A binder for this site has to solve two chemical problems at once: covering nonpolar side chains on a set of β-strands, and satisfying the backbone groups and charged residues exposed along those strands and their loops. The target is a two-component system response regulator from Alphaproteobacteria, and the binder is a 64-residue minibinder with three helices. All structures and binding effects described here come from computation and would have to be checked by experiment.

Target sequence: MRVLLVEDEAELAALVAARLGEGGLIVDRFGCLADALEAVATTGYSLAVCDRRLPDGDGADLVGVLRRSQPDCPVILLTAMDSLTDRIDGLDAGADDYITKPFAFDELMARVRVQLRRGQGGRAMPAAEVGRLRFDLSSREVRVDGEPLTLHRRELALLGALVARVGRVVTRESLTEQVYGFDDDIQSNALDAMVSRLRRRLEGAGVMIHTIRGVGYMLTKAP

Starting binder sequence: GEADKKLLEGSKATIDDYFDNGEEADAIQFFKVVVGQLSPDDQRKLAKYFKRQLAAYRARKAAQ

Predicted starting complex, target first:
């Protein structure tokens, strides 16, 4: 899944992008409205996180453009204002949510997760294709060489987390959050066993799951 | 930081595992994909480590 981040404060943008990246999201960062508008014209996004105040304009203008070109892309506005008027204007522009600065990163991430879940259910997202594997992120259907592959619920969640970040290391913590529920009793080796089973299910699919000891896993096309 | 050290050391371990199993192509691809995810200093460290391990692997294979 790909996220648009539009924030002109470089330190804040780096912190937000790092937290989103730990969640397995691909983040395109821009510091101004003009660059973001150009990106939206050429790239599809699963979510946009946009500062209201940008050096070249009001980030709320991005909402209108996305509603016309990518109507299923949710938008979260970041605002430094506590004014009720600014909140109302943001909602009138059609934003799906907004957060007042200063904000807790856990609060932002919770809202991001909510919006991404809704987007997955509301519109067909591009299928991820790697090797002979095809993963439809919307329907969560998996095919290898066009033939359906049925996975257990947690294996499917694990594969989805990895294909969202093909070629990128995904931490054990991120994978655990995406595969297991809040109340699950997770033994230390449960994820490793699931990866082992998933590797067997993907034999012949032209992909590899790499183990990075002490860190996590990475899915790539096989050489 | 600690996360950076873990990624560097974990990457070295993965490279070693591939060479230990005779999987030269997998080691090369893994290095190419993971190296850009490290800090610039750690990229240099991993590249030096990878070059040494690849040369040692190829020398062992040539001697057999």
């Amino acid at each position: 899944m790909r996220v648009l981040l539009v924030e002109d404060e470089a330190e804040l943008a780096a912190l937000v992008a790092a937290r989103l990246g730990e969640g397995g999201l691909i983040v395109d960062r821009f510091g101004c409205l003009a660059d973001a508008l150009e990106a939206v014209a050429t790239t599809g996004y699963s979510l946009a996180v946009c500062d209201r105040r940008l050096p070249d304009g009001d980030g709320a203008d991005l909402v209108g453009v996305l509603r016309r070109s990518q109507p299923d892309c949710p938008v979260i506005l970041l605002t430094a204002m506590d004014s009720l008027t600014d909140r109302i204007d943001g909602l009138d522009a059609g934003a799906d949510d907004y957060i007042t600065k200063p904000f807790a990163f856990d609060e932002l991430m919770a809202r991001v997760r909510v919006q991404l879940r809704r987007g997955q259910g509301g519109r067909a997202m591009p299928a991820a294709e790697v090797g002979r594997l095809r993963f439809d992120l919307s329907s969560r259907e998996v095919r290898v060489d066009g033939e359906p592959l049925t996975l257990h619920r947690r294996e499917l969640a694990l594969l989805g987390a990895l294909v969202a970040r093909v070629g990128r290391v995904v931490t054990r913590e991120s994978l655990t959050e995406q595969v297991y529920g809040f109340d699950d009793d997770i033994q230390s080796n449960a994820l490793d066993a699931m990866v082992s089973r998933l590797r067997r299910r993907l034999e012949g699919a032209g992909v590899m799951i790499h183990t990075i000891r002490g860190v996590g896993y990475m899915l790539t096309k096989a050489p | 930081g600690e996360a950076d050290k873990k990624l560097l050391e974990g990457s070295k371990a993965t490279i070693d595992d591939y060479f230990d199993n005779g999987e030269e192509a997998d080691a090369i691809q893994f290095f190419k994909v993971v190296v850009g995810q490290l800090s610039p200093d750690d990229q240099r460290k991993l590249a030096k480590y990878f070059k040494r391990q690849l040369a040692a692997y190829r020398a062992r294979k040539a001697a057999q």

In the starting model, binder helix 1 rests Leu7 against target Val169 and Ala13 against target Arg213. Its Thr14 hydrogen-bonds to the backbone of target Thr211, while its Tyr18 lies against target Met208 and His210 and hydrogen-bonds to the latter.

On binder helix 2, Phe30 covers target His210, Ile212 and Met218, and Val33 meets target Gly167, Met218 and Thr220. Binder Asp26 contacts target Met208, and binder Ala25 and Gln29 contact target Pro223. Farther along, binder Gln37 leans on target Arg168 and hydrogen-bonds to the backbone of target Gly167 and Val169.

Each design below is made from, and compared with, the best one so far, called the working design. All substitutions are in the binder.

## Design 1: Positions 29 and 44

Gln29→Val with Arg44→Glu is predicted to be beneficial. Gln29 hydrogen-bonds to the backbone of target Lys221, and valine gives up that bond while staying against target Pro223. A compact nonpolar side chain may suit the proline ring well enough to offset the loss. Position 44, on helix 3, has no lasting target contact before or after, although reversing its charge could matter at a distance. The effects cannot be separated, and both substitutions enter the working design.

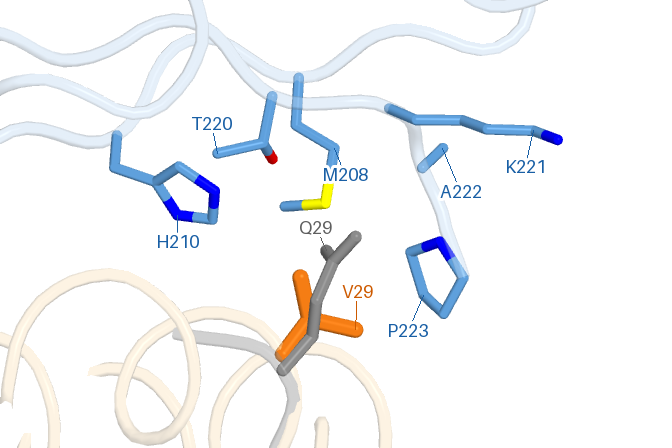
Gln29→Val is shown with the old side chain in gray, the new one in orange, and target residues including Thr220, Lys221 and Pro223 in blue. The close-ups each come from a single predicted structure, whose polar contacts are dashed; the text goes by what most predictions agree on, which may be fewer bonds.

## Design 2: Position 31

Phe31→Tyr is predicted to be neutral. Although it follows the interface residue Phe30 on helix 2, position 31 does not engage the target with either ring, so the added hydroxyl finds no steady partner there. The working design keeps Phe31.

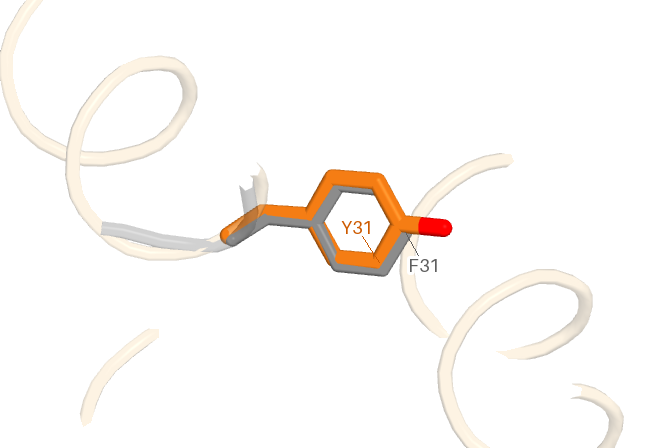
Phe31→Tyr is shown with no target residue near enough to draw.

## Design 3: Positions 6 and 14

With Lys6→Leu and Thr14→Lys, both on helix 1, the modelled interface deteriorates sharply. Position 6 only grazes target Arg213, Gly214 and Val215, as either lysine or leucine. Lys14, however, loses the hydrogen bond to the backbone of target Thr211 and retains little contact with that residue.

Target Arg213 also loses its contact with binder Ala13 and a salt bridge it makes with Asp17 in the working design. A long, positive side chain near this arginine is a plausible cause, though Thr14→Lys is not tested alone. Neither substitution is kept.

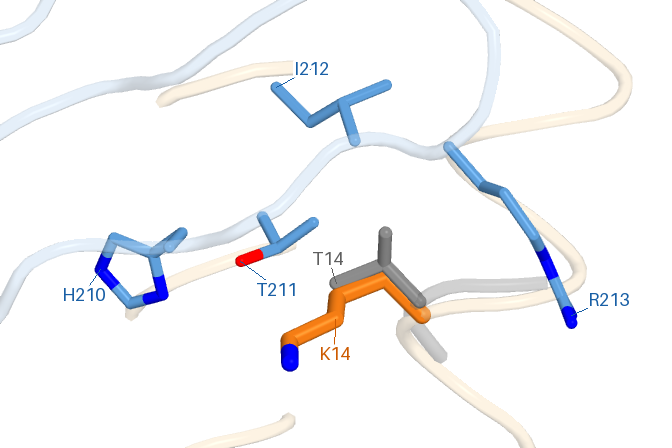
Thr14→Lys is shown beside target His210, Thr211, Ile212 and Arg213.

## Design 4: Tyrosines at 14 and 26

Thr14→Tyr with Asp26→Tyr gives a far poorer predicted binder. The variant cannot be placed reliably on the target, so there are no new contacts to interpret. In the working design, Thr14 bonds to the backbone of target Thr211 and Asp26 lies against target Met208, and a large ring may not fit in one or both places. Tyrosine has a hydroxyl, as threonine does, but holds it much farther from the helix. Both substitutions are dropped.

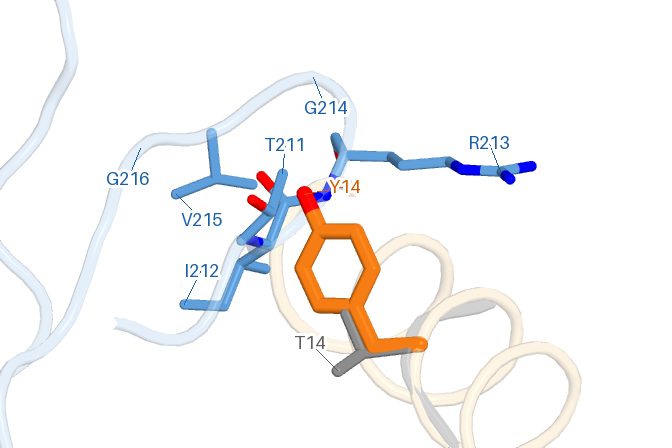
Thr14→Tyr is shown with the variant laid onto the working design's pose, near target Thr211 through Gly216.

## Design 5: Positions 7 and 26

Leu7→Phe and Asp26→Pro together are predicted to weaken binding greatly. Locally, both add contact: Phe7 reaches target Ile212 as well as Val169, and Pro26 reaches target Pro223 as well as Met208. Elsewhere, binder Gln37 loses its hydrogen bond to the backbone of target Val169.

The larger ring may disturb the fit around that target valine, or proline, which lacks an amide hydrogen and restricts the backbone, may alter the start of helix 2. Extra contact alone is thus a poor guide to a prediction. The working design stays as it is.

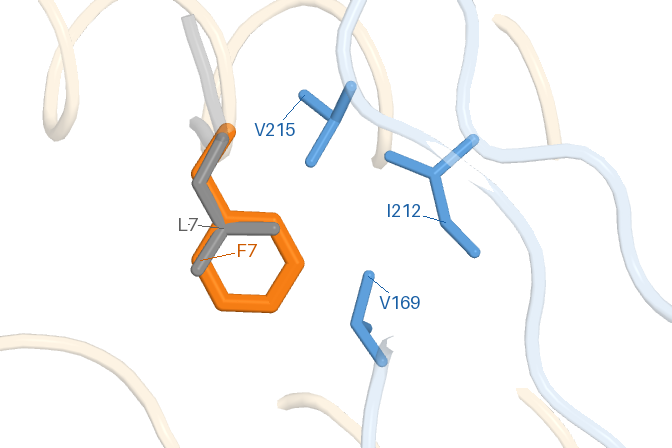
Leu7→Phe is shown with target Val169, Ile212 and Val215.

## Design 6: Tryptophan at 14, leucine at 26

The pair Thr14→Trp and Asp26→Leu is predicted to be strongly deleterious. No dependable arrangement of the complex emerges, leaving the fate of the contacts with target Thr211 and Met208 unknown. Lysine, tyrosine and tryptophan are all much larger than threonine, which suggests that position 14 needs a short side chain to approach the target backbone. Each comes with a second substitution, however, and losing Asp26 may also be costly. Thr14 and Asp26 are retained.

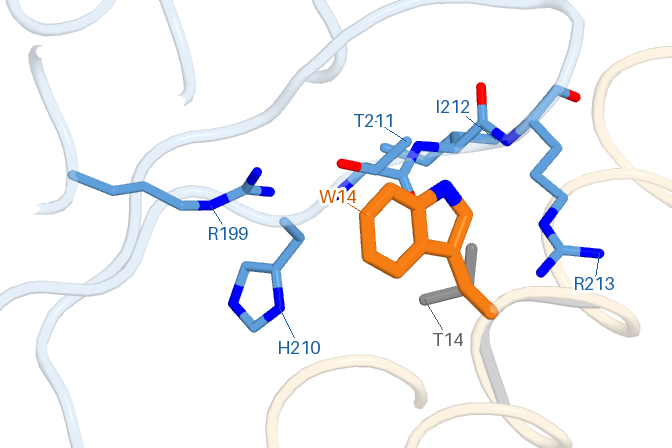
Thr14→Trp is shown with the variant superimposed on the working design's pose, near target Arg199 and His210 through Arg213.

## Design 7: Position 7

Leu7→Ile is predicted to be harmful. Leucine sits against target Val169, whereas isoleucine contacts target Val215 instead. The side chains are isomers of similar hydrophobicity, so shape is the likely explanation: isoleucine branches closer to the backbone and may be unable to follow leucine's path to the target. Leu7 stays.

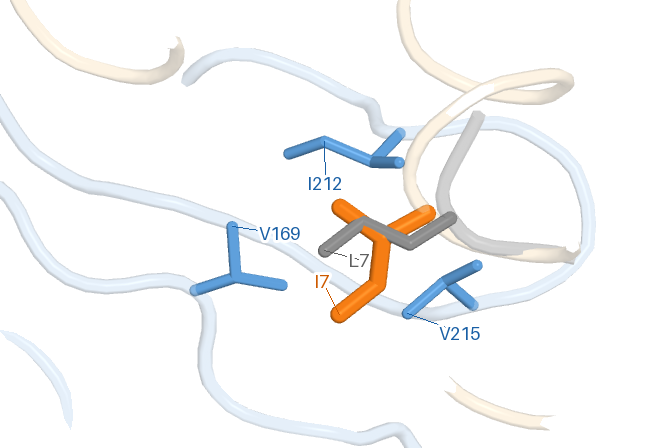
Leu7→Ile is shown near target Val169, Ile212 and Val215.

## Design 8: Positions 29 and 33

After Val29→Arg and Val33→Thr on helix 2, the modelled interface deteriorates severely. Arg29 still meets target Pro223, but binder Ala25 no longer does. Thr33 remains against target Gly167 and Met218 while losing Thr220.

Threonine replaces a methyl group of valine with a hydroxyl, which may cover this patch less well, and the long, charged arginine may unsettle the fit around the target proline. Either or both could be responsible, and neither is carried forward.

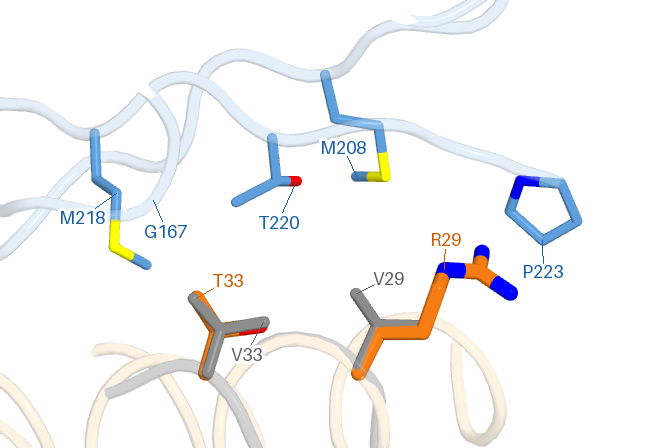
Val29→Arg and Val33→Thr are shown with the old binder laid onto the new pose, beside target Gly167, Met208, Met218, Thr220 and Pro223.

## Design 9: Positions 23 and 42

Glu23→Lys with Asp42→Asn yields a better predicted binder. Position 23 lies in the loop before helix 2 and position 42 on helix 3, and neither holds a contact with the target in either design. The salt bridge between binder Asp17 and target Arg213 even disappears, so the contacts do not explain the gain. Both substitutions make the binder more positive, which might affect long-range electrostatics or its own fold. Both join the working design.

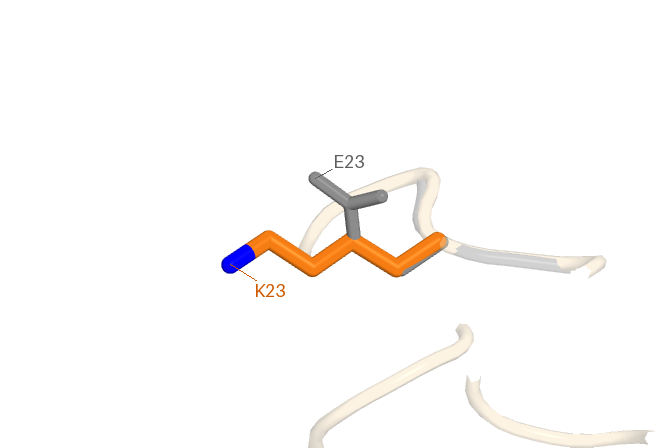
Glu23→Lys is shown without target residues, as none lies close enough.

## Design 10: Position 33

Val33→His is predicted to strengthen binding. Histidine meets the same target residues as valine, namely Gly167, Met218 and Thr220, and the binder shifts its position on the target. The flat imidazole ring, with its polar nitrogens, may better match a patch that mixes methionine, threonine and backbone. Polarity alone seems an incomplete explanation, since the smaller Thr33 of design 8 loses touch with target Thr220. Here the gain belongs to a single substitution, and His33 is carried forward.

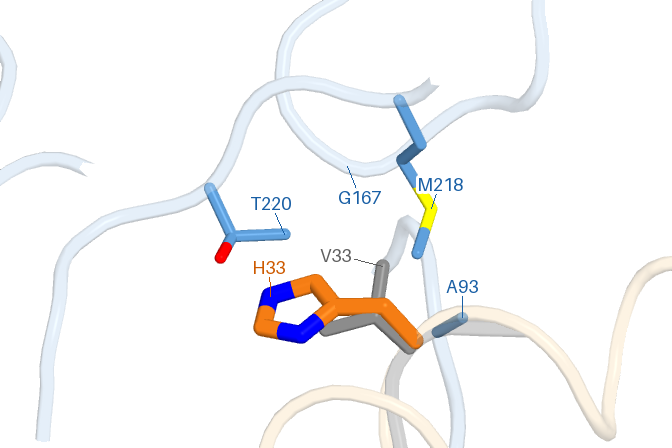
Val33→His is shown with the old binder laid onto the new pose, among target Ala93, Gly167, Met218 and Thr220.

## Design 11: Positions 28 and 31

Ile28→Trp with Phe31→Leu leaves predicted binding about the same. The binder settles somewhat differently, yet neither helix 2 position has a persistent target contact before or after. Even a large nonpolar ring seems to add little without a surface to cover. The working design is unchanged.

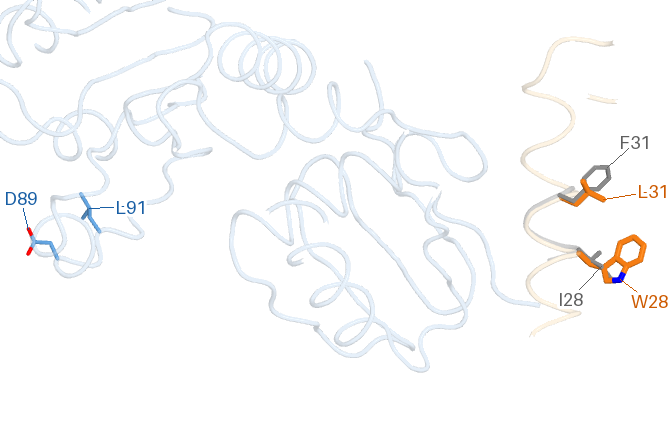
Ile28→Trp and Phe31→Leu are shown with target Asp89 and Leu91.

## Design 12: Positions 31 and 32

The combination of Phe31→Trp and Lys32→Arg is predicted to be harmless, but brings no gain. It preserves an aromatic ring at 31 and a positive charge at 32, and neither the old nor the new side chains steadily engage the target. Position 31 appears tolerant of varied large side chains. Neither substitution is adopted.

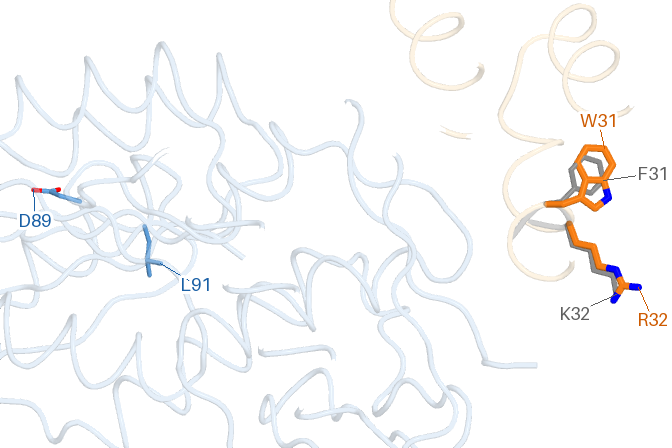
Phe31→Trp and Lys32→Arg are shown near target Asp89 and Leu91.

## Design 13: Position 32

On its own, Lys32→Asn is predicted to be neutral. Neither residue has a regular partner on the target, which probably explains why shortening the side chain and removing its charge matter so little. The working design keeps Lys32.

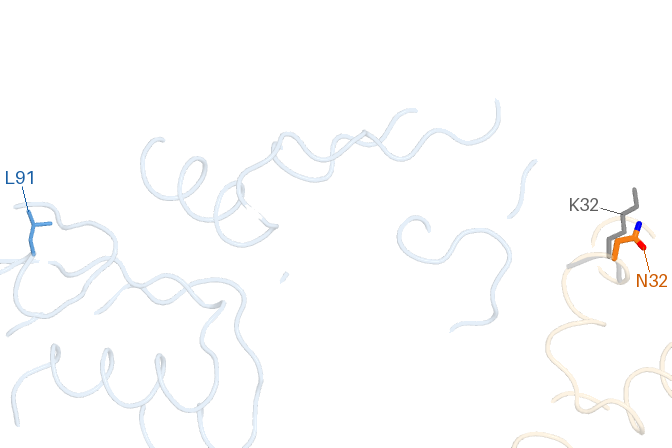
Lys32→Asn is shown with target Leu91.

## Design 14: Positions 34 and 51

Val34→Tyr with Lys51→Met makes a much poorer predicted binder. On helix 2, Val34 only brushes target Val169 and Met218, whereas tyrosine presses against both and against target Ile212. Binder Leu7 also gains contact with target Val215, and binder Ala13 with target Arg213. Position 51, on helix 3, stays out of the interface.

These added contacts do not account for the result. Tyrosine might crowd the interface or bury its hydroxyl without a partner, and an effect of Met51 cannot be excluded. Both substitutions are set aside.

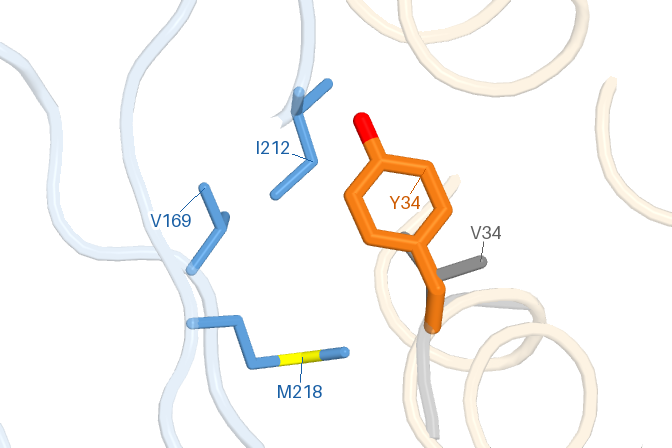
Val34→Tyr is shown with the old binder laid onto the new pose, beside target Val169, Ile212 and Met218.

## Design 15: Position 11

Ser11→Asp is predicted to be highly deleterious. Serine, on helix 1, makes only glancing contact with target Ile212, and the aspartate variant has no reliable modelled placement. One likely reason is that a carboxylate beside isoleucine would have to shed water without gaining a polar partner. A lightly contacting position can therefore still be restrictive. Ser11 is retained.

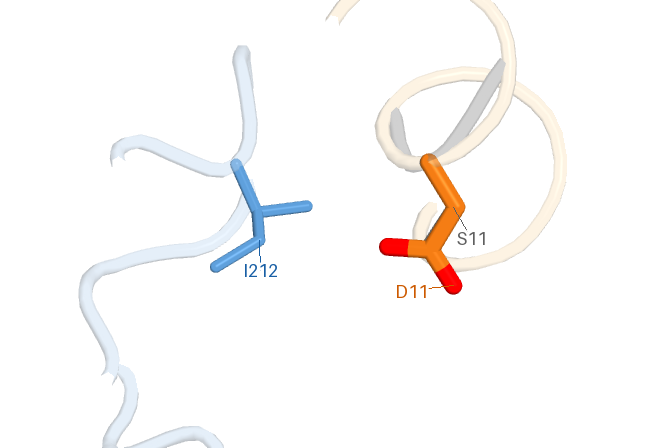
Ser11→Asp is shown with the variant laid onto the working design's pose, next to target Ile212.

## The resulting binder

The best design overall carries Glu23→Lys, Gln29→Val, Val33→His, Asp42→Asn and Arg44→Glu. It is a far better predicted binder than the start, and its interface is modelled with confidence.

Its sequence: GEADKKLLEGSKATIDDYFDNGKEADAIVFFKHVVGQLSPDNQEKLAKYFKRQLAAYRARKAAQ

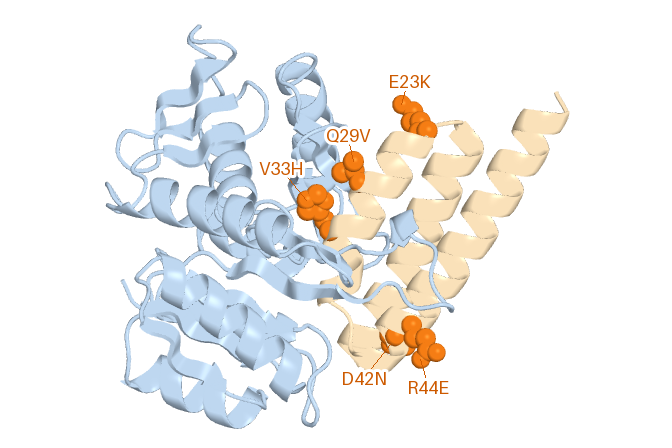
The whole complex is shown with the target in pale blue, the binder in pale orange, and side chains that differ from the start as orange spheres.

## What the predictions favor

On binder helix 1, the predictions favor leucine at 7 against target Val169, a small uncharged residue at 11 beside target Ile212, and a short hydrogen-bonding side chain at 14 for the backbone of target Thr211. On helix 2, they favor histidine over valine at 33, against target Gly167, Met218 and Thr220. Binder Asp26, Val29 and Val34 are also preferred, though only on evidence from paired substitutions.

The binder's aromatic Tyr18 and Phe30 cover the target strands, its Ala25 meets target Pro223, and its Gln37 bonds to the target loop backbone. These persist in the best model, but no alternatives are tested. Binder positions 28, 31 and 32 tolerate the changes tried, while the charge changes at 23, 42 and 44 accompany predicted gains without direct contact.

The predictions argue against isoleucine at binder position 7 and aspartate at 11. With less certainty about the individual cause, they also disfavor designs with bulky residues at 7, 14 or 34, replacements for Asp26, or arginine at 29 combined with threonine at 33.